Mutating a minibinder against a peptidase M23 domain-containing protein

The target is a peptidase M23 domain-containing protein from Longimycelium tulufanense.

Target sequence: MPVRSAEANSRPQFQLPFQCGQKWRAVTRDNHSPNPHSLDLFRVGGETSGQPVLASAAGQVRLSGWDSGGGWMVEIDHGSDWGTSYLHLIEKSTAEEGQRVERGQQIGIVGSSGASSAPHLHYQQWIGHQNNTVRAVFNGVEVTVAPGKDEILTSHNCFWDFSDGTGPWH

Starting binder sequence: MSAEQILEEAKILLEGAEEFYDKNRDDMTDEERAEFEKAIRDIRDAIDSGASAEELKRALKAFYDLKMKYLEKKENQ

Backbone model:
């Protein structure tokens, strides 16, 4: 009996993958790959290209490399079959496959590499496999983004971490 | 982190707490709403009084714990 199926139900506490306080416009479309739950993220009130990309939650880097569609990209395994994907980075991430990262740790820089017509971050939250991308939840709040319905999101990916009762501050 | 940076991020986290509550309050019990409103007020009061990093952490943690309890309950429905 695989124990992994019982572990797949808990969603990690994901935060927006950008610096604390930044505002980003989330956009999707009917034919978004792999499905419309995938998000294209554009910075509000500043330059999109060049912004740090931060891990949405702690996990282990599953993939760090080049893809013809996704460009420079990272995938993080968050346990319990959850993962996140970060595409179109400006260059290869310094985070290596197998490396453990903490929430808020920089894993890349927003670019337009691969099959991308303008700087943005393509971002997915998925279960089991990246093709099973599901509706994103940030800071415990489900996104309302849908084709034709953009949403502005504020990052709460801040230095405070209370998941084990200690936080990053001592 | 400087005291100023700690306080600035606490303000951002307060906004996130308020957003979380506003989005979920209609699905909460009266007791849950009261608990969340108190936790949010305590964060705001700590920020407004210039409380120490320890006091800010305690107020933010209290909210975080309530949020995790609520989300766990909601996932089991």
């Amino acid at each position: 009996m695989p124990v992994r199926s019982a572990e797949a139900n808990s969603r990690p506490q994901f935060q927006l993958p950008f610096q604390c306080g930044q505002k980003w416009r989330a956009v999707t479309r009917d034919n978004h790959s792999p499905n419309p739950h995938s998000l294209d993220l554009f910075r509000v009130g500043g330059e999109t290209s060049g912004q740090p990309v931060l891990a949405s939650a702690a996990g282990q880097v599953r993939l760090s490399g080049w893809d013809s569609g996704g460009g420079w990209m990272v995938e993080i395994d968050h346990g319990s079959d959850w993962g996140t994907s970060y595409l179109h980075l400006i260059e290869k991430s310094t985070a290596e496959e197998g490396q453990r990262v903490e929430r808020g740790q920089q894993i890349g820089i927003v670019g337009s590499s691969g099959a991308s017509s303008a700087p943005h971050l393509h971002y997915q939250q998925w279960i089991g496999h990246q093709n099973n991308t599901v509706r994103a939840v940030f800071n415990g709040v489900e996104v309302t983004v849908a084709p034709g319905k953009d949403e502005i999101l504020t990052s709460h990916n801040c230095f405070w971490d209370f998941s084990d009762g200690t936080g990053p501050w001592h | 982190m400087s005291a100023e940076q700690i306080l600035e991020e606490a303000k951002i986290l307060l906004e996130g707490a308020e957003e979380f509550y506003d989005k979920n309050r209609d699905d909460m019990t009266d007791e849950e709403r009261a608990e969340f409103e108190k936790a949010i007020r305590d964060i705001r009061d700590a920020i407004d009084s210039g409380a120490s990093a320890e006091e800010l952490k305690r107020a933010l943690k209290a909210f975080y714990d309530l949020k995790m309890k609520y989300l766990e309950k909601k996932e089991n429905q």

All structures and effects described here are predictions from a structural model, and none has been verified by experiment.

The starting binder serves as the reference until a mutant improves on it. The first mutant has tyrosine in place of Glu9, and predicted affinity decreases. Both side chains lie against the target's Cys20, Cys158 and Phe159, but only glutamate forms a hydrogen bond to the Phe159 backbone. The ring's packing apparently cannot replace that bond.

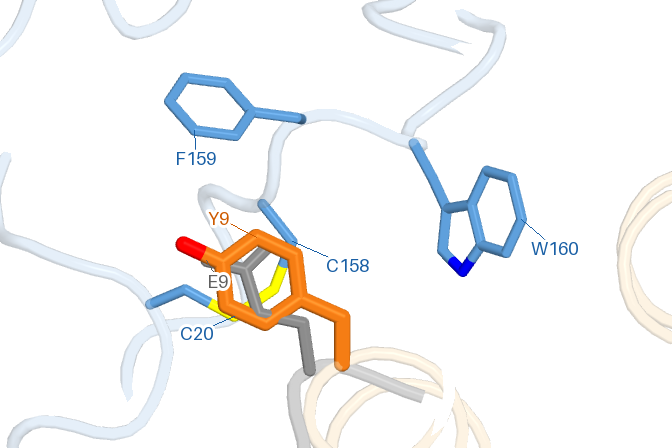
Tyrosine (orange) in place of Glu9 (gray), with target residues Cys20, Cys158, Phe159 and Trp160 (blue). Here and below, any dashes link polar atoms that lie close in one sampled model; a bond that most other predictions lack is treated as absent in the text.

Methionine in place of Glu15, together with valine in place of Glu75, is predicted to impair binding greatly. Glu15, on the binder's first helix, grazes the target's His156, while Glu75, on the third helix, grazes the target's Asn9, Ser10 and Arg11. Neither replacement holds a lasting contact. Polar side chains may suit these polar neighbors better, but the two effects cannot be separated.

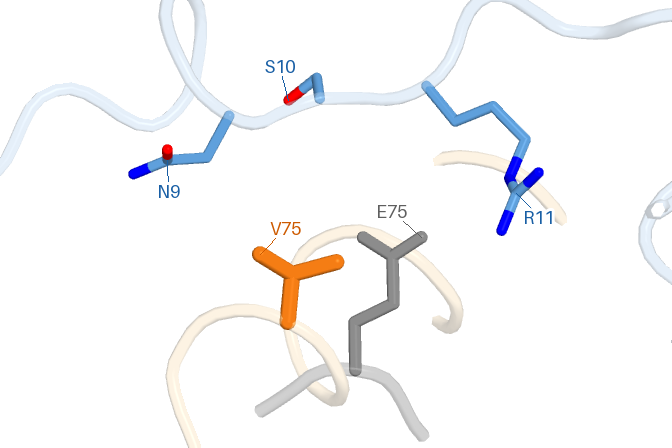
Valine in place of Glu75, with target residues Asn9, Ser10 and Arg11.

Asparagine in place of Phe20 is computed to be unfavorable. The phenyl ring covers the target's Gly140 and Val141, whereas asparagine hydrogen-bonds to the backbone of neighboring Asn139. Nonpolar coverage of this loop seems worth more than the new bond.

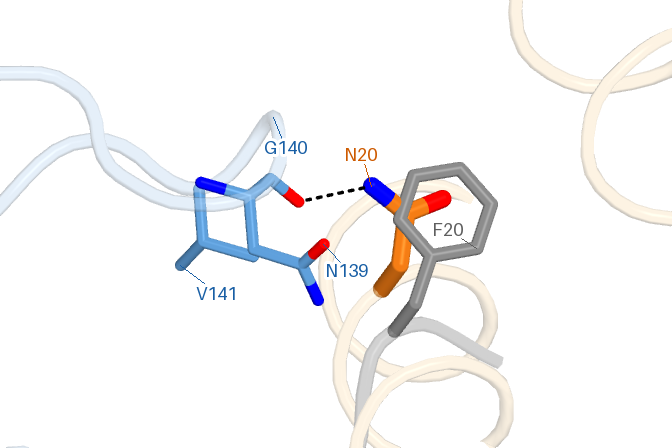
Asparagine in place of Phe20, with target residues Asn139, Gly140 and Val141.

With arginine in place of Ile6, predicted affinity is essentially unchanged, so the reference stays. Arginine rests against the target's Phe159 and Trp160, as isoleucine does, and adds a backbone hydrogen bond with Trp160. Its long aliphatic stem probably stands in for isoleucine.

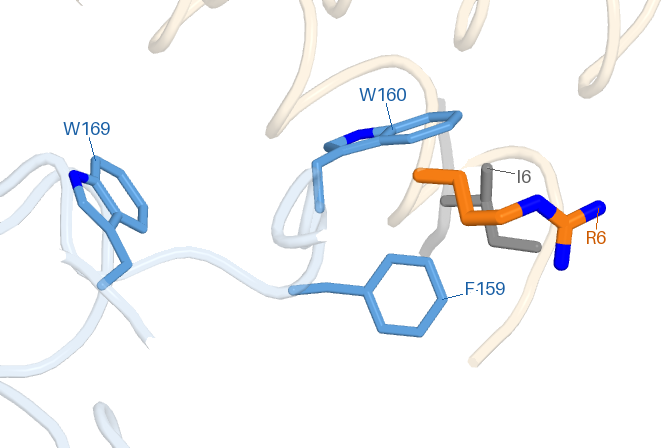
Arginine in place of Ile6, with target residues Phe159, Trp160 and Trp169.

Lysine in place of Leu60 sharply decreases predicted affinity. Leucine reaches from the third helix to the target's Trp160 and Phe162, and the mutant cannot be placed reliably on the target. A likely cause is the cost of burying a charge in this aromatic patch.

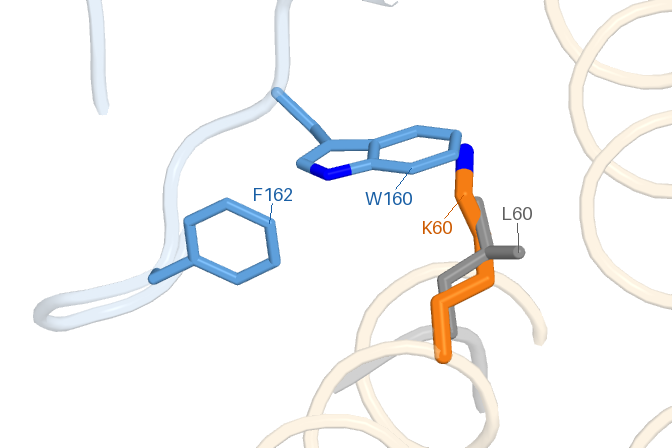
Lysine in place of Leu60, with target residues Trp160 and Phe162.

Lysine in place of Glu9 is computed to be strongly unfavorable. It only brushes the target's Phe159 and Trp169, giving up both the bond to the Phe159 backbone and the packing against Cys20 and Cys158. Tyrosine keeps that packing, which may explain its smaller penalty.

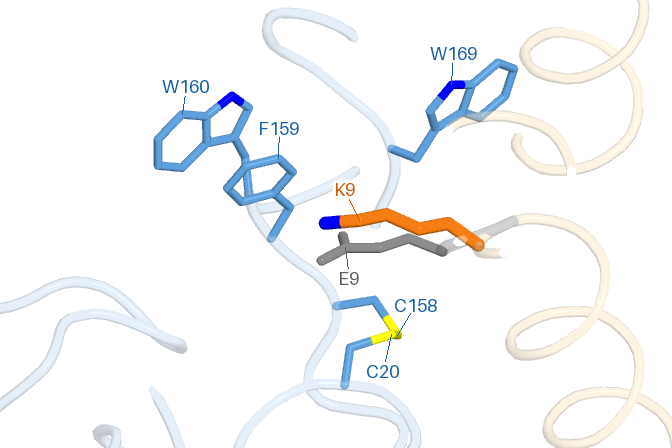
Lysine in place of Glu9, with target residues Cys20, Cys158, Phe159 and Trp169.

The next mutant combines isoleucine in place of Leu60 with phenylalanine in place of Lys61, and predicted affinity decreases steeply. In the reference, Leu60 meets the target's Trp160 and Phe162, and Lys61 meets its Phe162 and Gly165. No dependable bound arrangement emerges for the mutant, so the cause could be isoleucine's branching, the added ring or both.

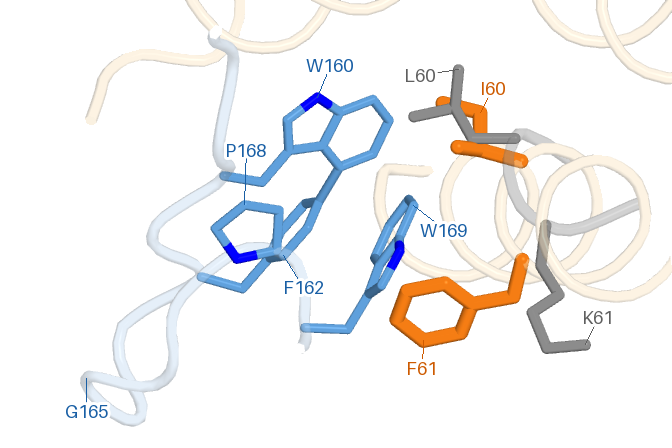
Isoleucine in place of Leu60 and phenylalanine in place of Lys61, with target residues Trp160, Phe162 and Gly165.

Isoleucine in place of Leu56, paired with tyrosine in place of Met68, is predicted to impair binding severely. Isoleucine engages the target's Trp160 more fully than leucine does, and tyrosine extends methionine's contact with the target's Gln13 to Phe162 and Ser163. The binder's Tyr64 loses Ser163, perhaps through crowding, but the contacts do not clearly explain so large a loss.

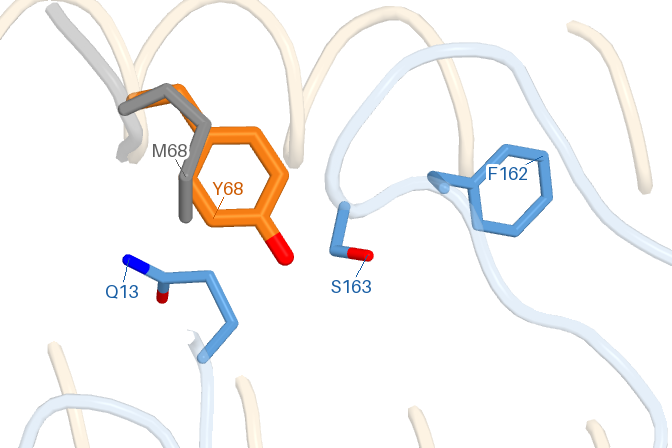
Tyrosine in place of Met68, with target residues Gln13, Phe162 and Ser163.

Arginine in place of Leu13 is computed to be highly unfavorable. Leucine sits against the target's Cys158 and Trp160, whereas the mutant's position on the target is uncertain. This nonpolar site probably cannot accommodate a long, charged side chain.

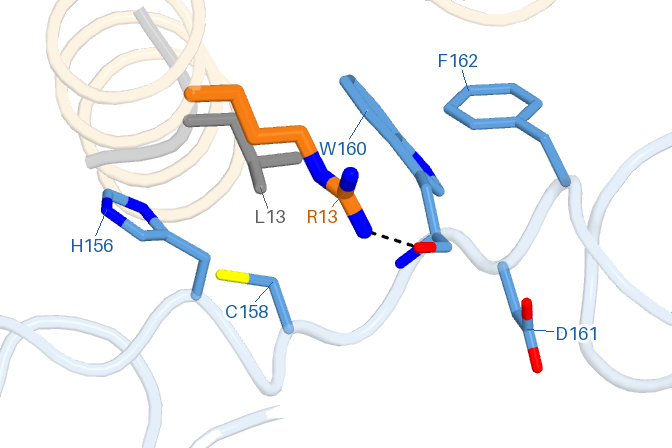
Arginine in place of Leu13, with target residues His156, Cys158 and Trp160.

Leucine in place of Lys61 is computed to be neutral and is not kept. It retains contact with the target's Phe162 and trades Gly165 for Trp169. Elsewhere, the binder's Leu13 and Tyr64 reach the target's Asp161, while its Met68 leaves the target's Gln13. Gains and losses appear to cancel.

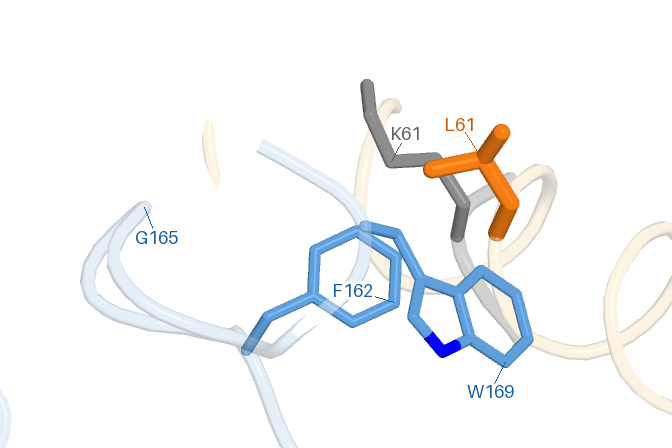
Leucine in place of Lys61, with target residues Phe162, Gly165 and Trp169.

With methionine in place of Lys23, predicted affinity decreases. Both side chains lean on the target's Val141, so the local contacts leave the result unexplained.

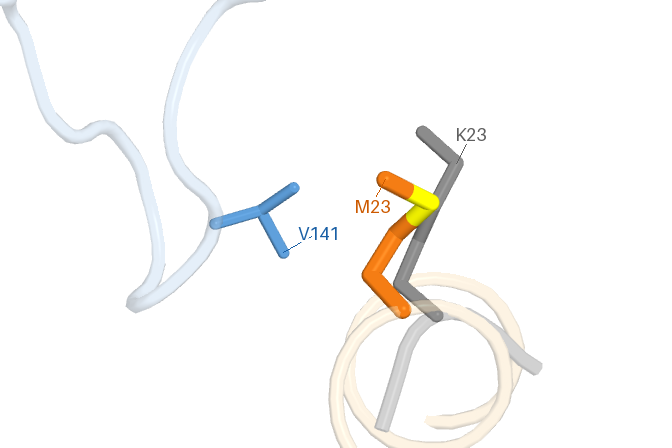
Methionine in place of Lys23, with target residue Val141.

Phenylalanine in place of Leu60 leaves predicted affinity about the same, and the starting binder remains the reference. The ring keeps the target's Phe162 but loses Trp160, which the binder's Glu9 now engages. Set beside the lysine mutant, this suggests that position 60 tolerates extra nonpolar bulk far better than a positive charge.

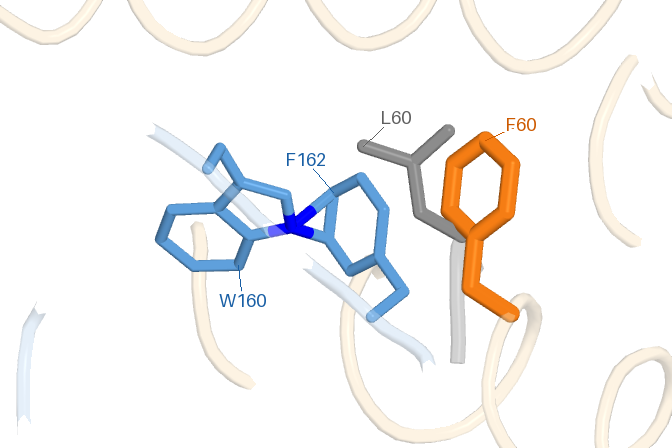
Phenylalanine in place of Leu60, with target residues Trp160 and Phe162.

Glutamine in place of Lys67 is predicted to improve binding, and this mutant becomes the reference. Lysine hydrogen-bonds to the target's Asn139, while glutamine bonds to both the Asn139 backbone and the target's Gln13. An amide can donate and accept hydrogen bonds, which probably helps it bridge the two loops. The binder's Ile6 loses contact with the target's Phe159, as it does in several neutral and unfavorable mutants, so that contact does not seem decisive.

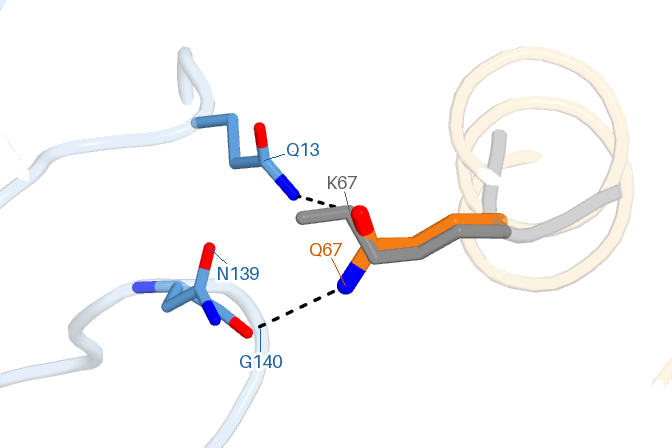
Glutamine in place of Lys67, with target residues Gln13, Asn139 and Gly140.

On this new reference, glutamine in place of Glu9 increases predicted affinity and is carried forward. Unlike tyrosine or lysine, it preserves both the packing against the target's Cys20 and Cys158 and the bond to the Phe159 backbone. The binder's Ala10 and Leu13 gain the target's Trp160 and His156, respectively, although its Lys23 loses the target's Val141. The site seems to prefer glutamate's shape without its charge.

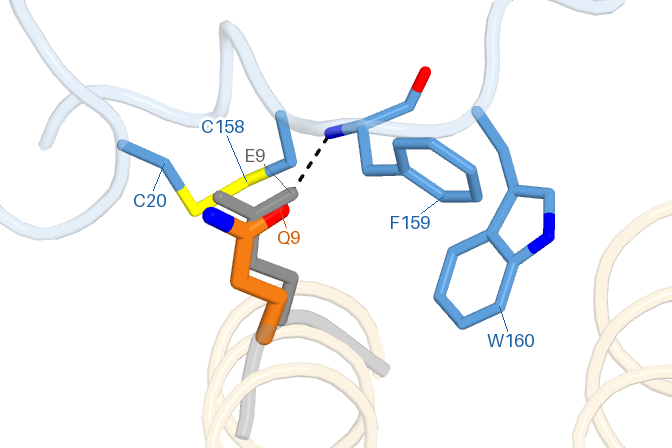
Glutamine in place of Glu9, with target residues Cys20, Cys158, Phe159 and Trp160.

Histidines in place of Glu19 and Asn24 are together computed to be favorable, and both join the reference. The original residues only skim the target. His19 now rests on the target's Val141, and His24 hydrogen-bonds to its Gly140 backbone. The binder's Glu15 also bonds to the target's His156, while binder residues Lys23 and Leu71 gain Val141 and Gly140, respectively. Fuller coverage of this loop plausibly explains the gain, though neither mutation can be credited alone.

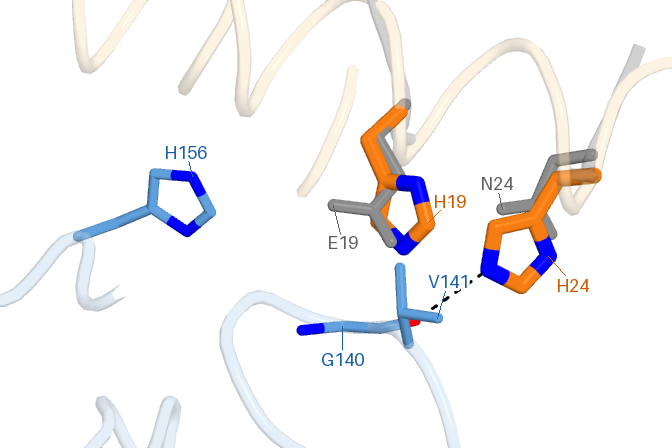
Histidines in place of Glu19 and Asn24, with target residues Gly140, Val141 and His156.

With alanines in place of Ile12 and Leu13, predicted affinity decreases greatly, and the reference stands. Position 12 exchanges packing against the target's Cys20 and Gly21 for a backbone hydrogen bond with His156. Position 13 loses the target's Cys158 and scarcely reaches Trp160, from which the binder's Ile6 and Ala10 also part. Two methyl groups are probably too small to fill this part of the interface, although their separate effects are unknown.

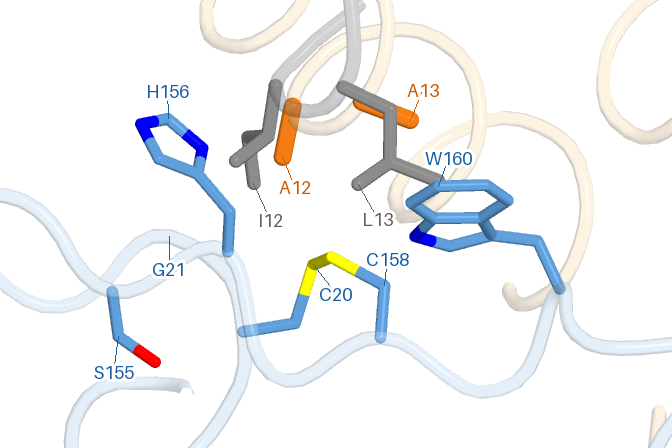
Alanines in place of Ile12 and Leu13, with target residues Cys20, Gly21, His156, Cys158 and Trp160.

The best design overall carries Gln9, His19, His24 and Gln67. It is predicted to bind far better than the starting binder, and its interface is modelled with confidence.

Final binder sequence: MSAEQILEQAKILLEGAEHFYDKHRDDMTDEERAEFEKAIRDIRDAIDSGASAEELKRALKAFYDLQMKYLEKKENQ

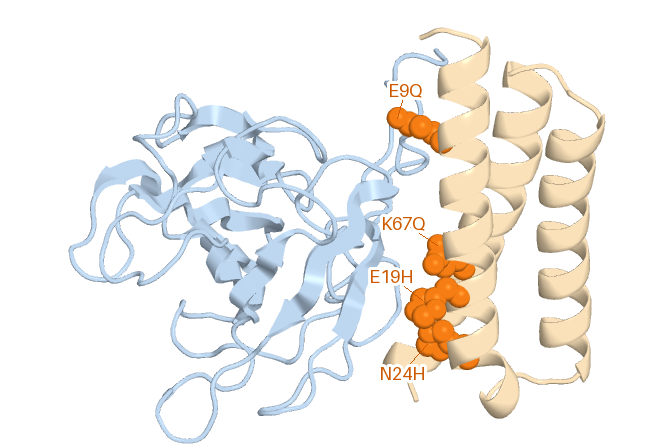
The final complex, with the target in pale blue, the binder in pale orange and the mutated side chains as orange spheres.

The predictions favor a binder with sizable nonpolar side chains at positions 12, 13 and 60, covering the target's Cys20, Cys158, Trp160 and Phe162, and with Phe20 over the target's Gly140 and Val141. Around these they favor polar groups that reach the target's backbone: glutamine at position 9 for Phe159, and glutamine at 67 for Asn139, with a further bond to Gln13. The binder's His19 and His24, taken as a pair, and its Lys23 suit the target loop around Val141. Arginine at binder position 6, phenylalanine at 60 and leucine at 61 are each tolerated without gain.

The predictions disfavor positive charge at binder positions 9, 13 and 60, tyrosine at 9, asparagine at 20 and methionine at 23. They also disfavor shrinking 12 and 13 together, making both 15 and 75 nonpolar, and pairing Ile60 with Phe61 or Ile56 with Tyr68. That last pair shows that added contacts need not increase predicted affinity.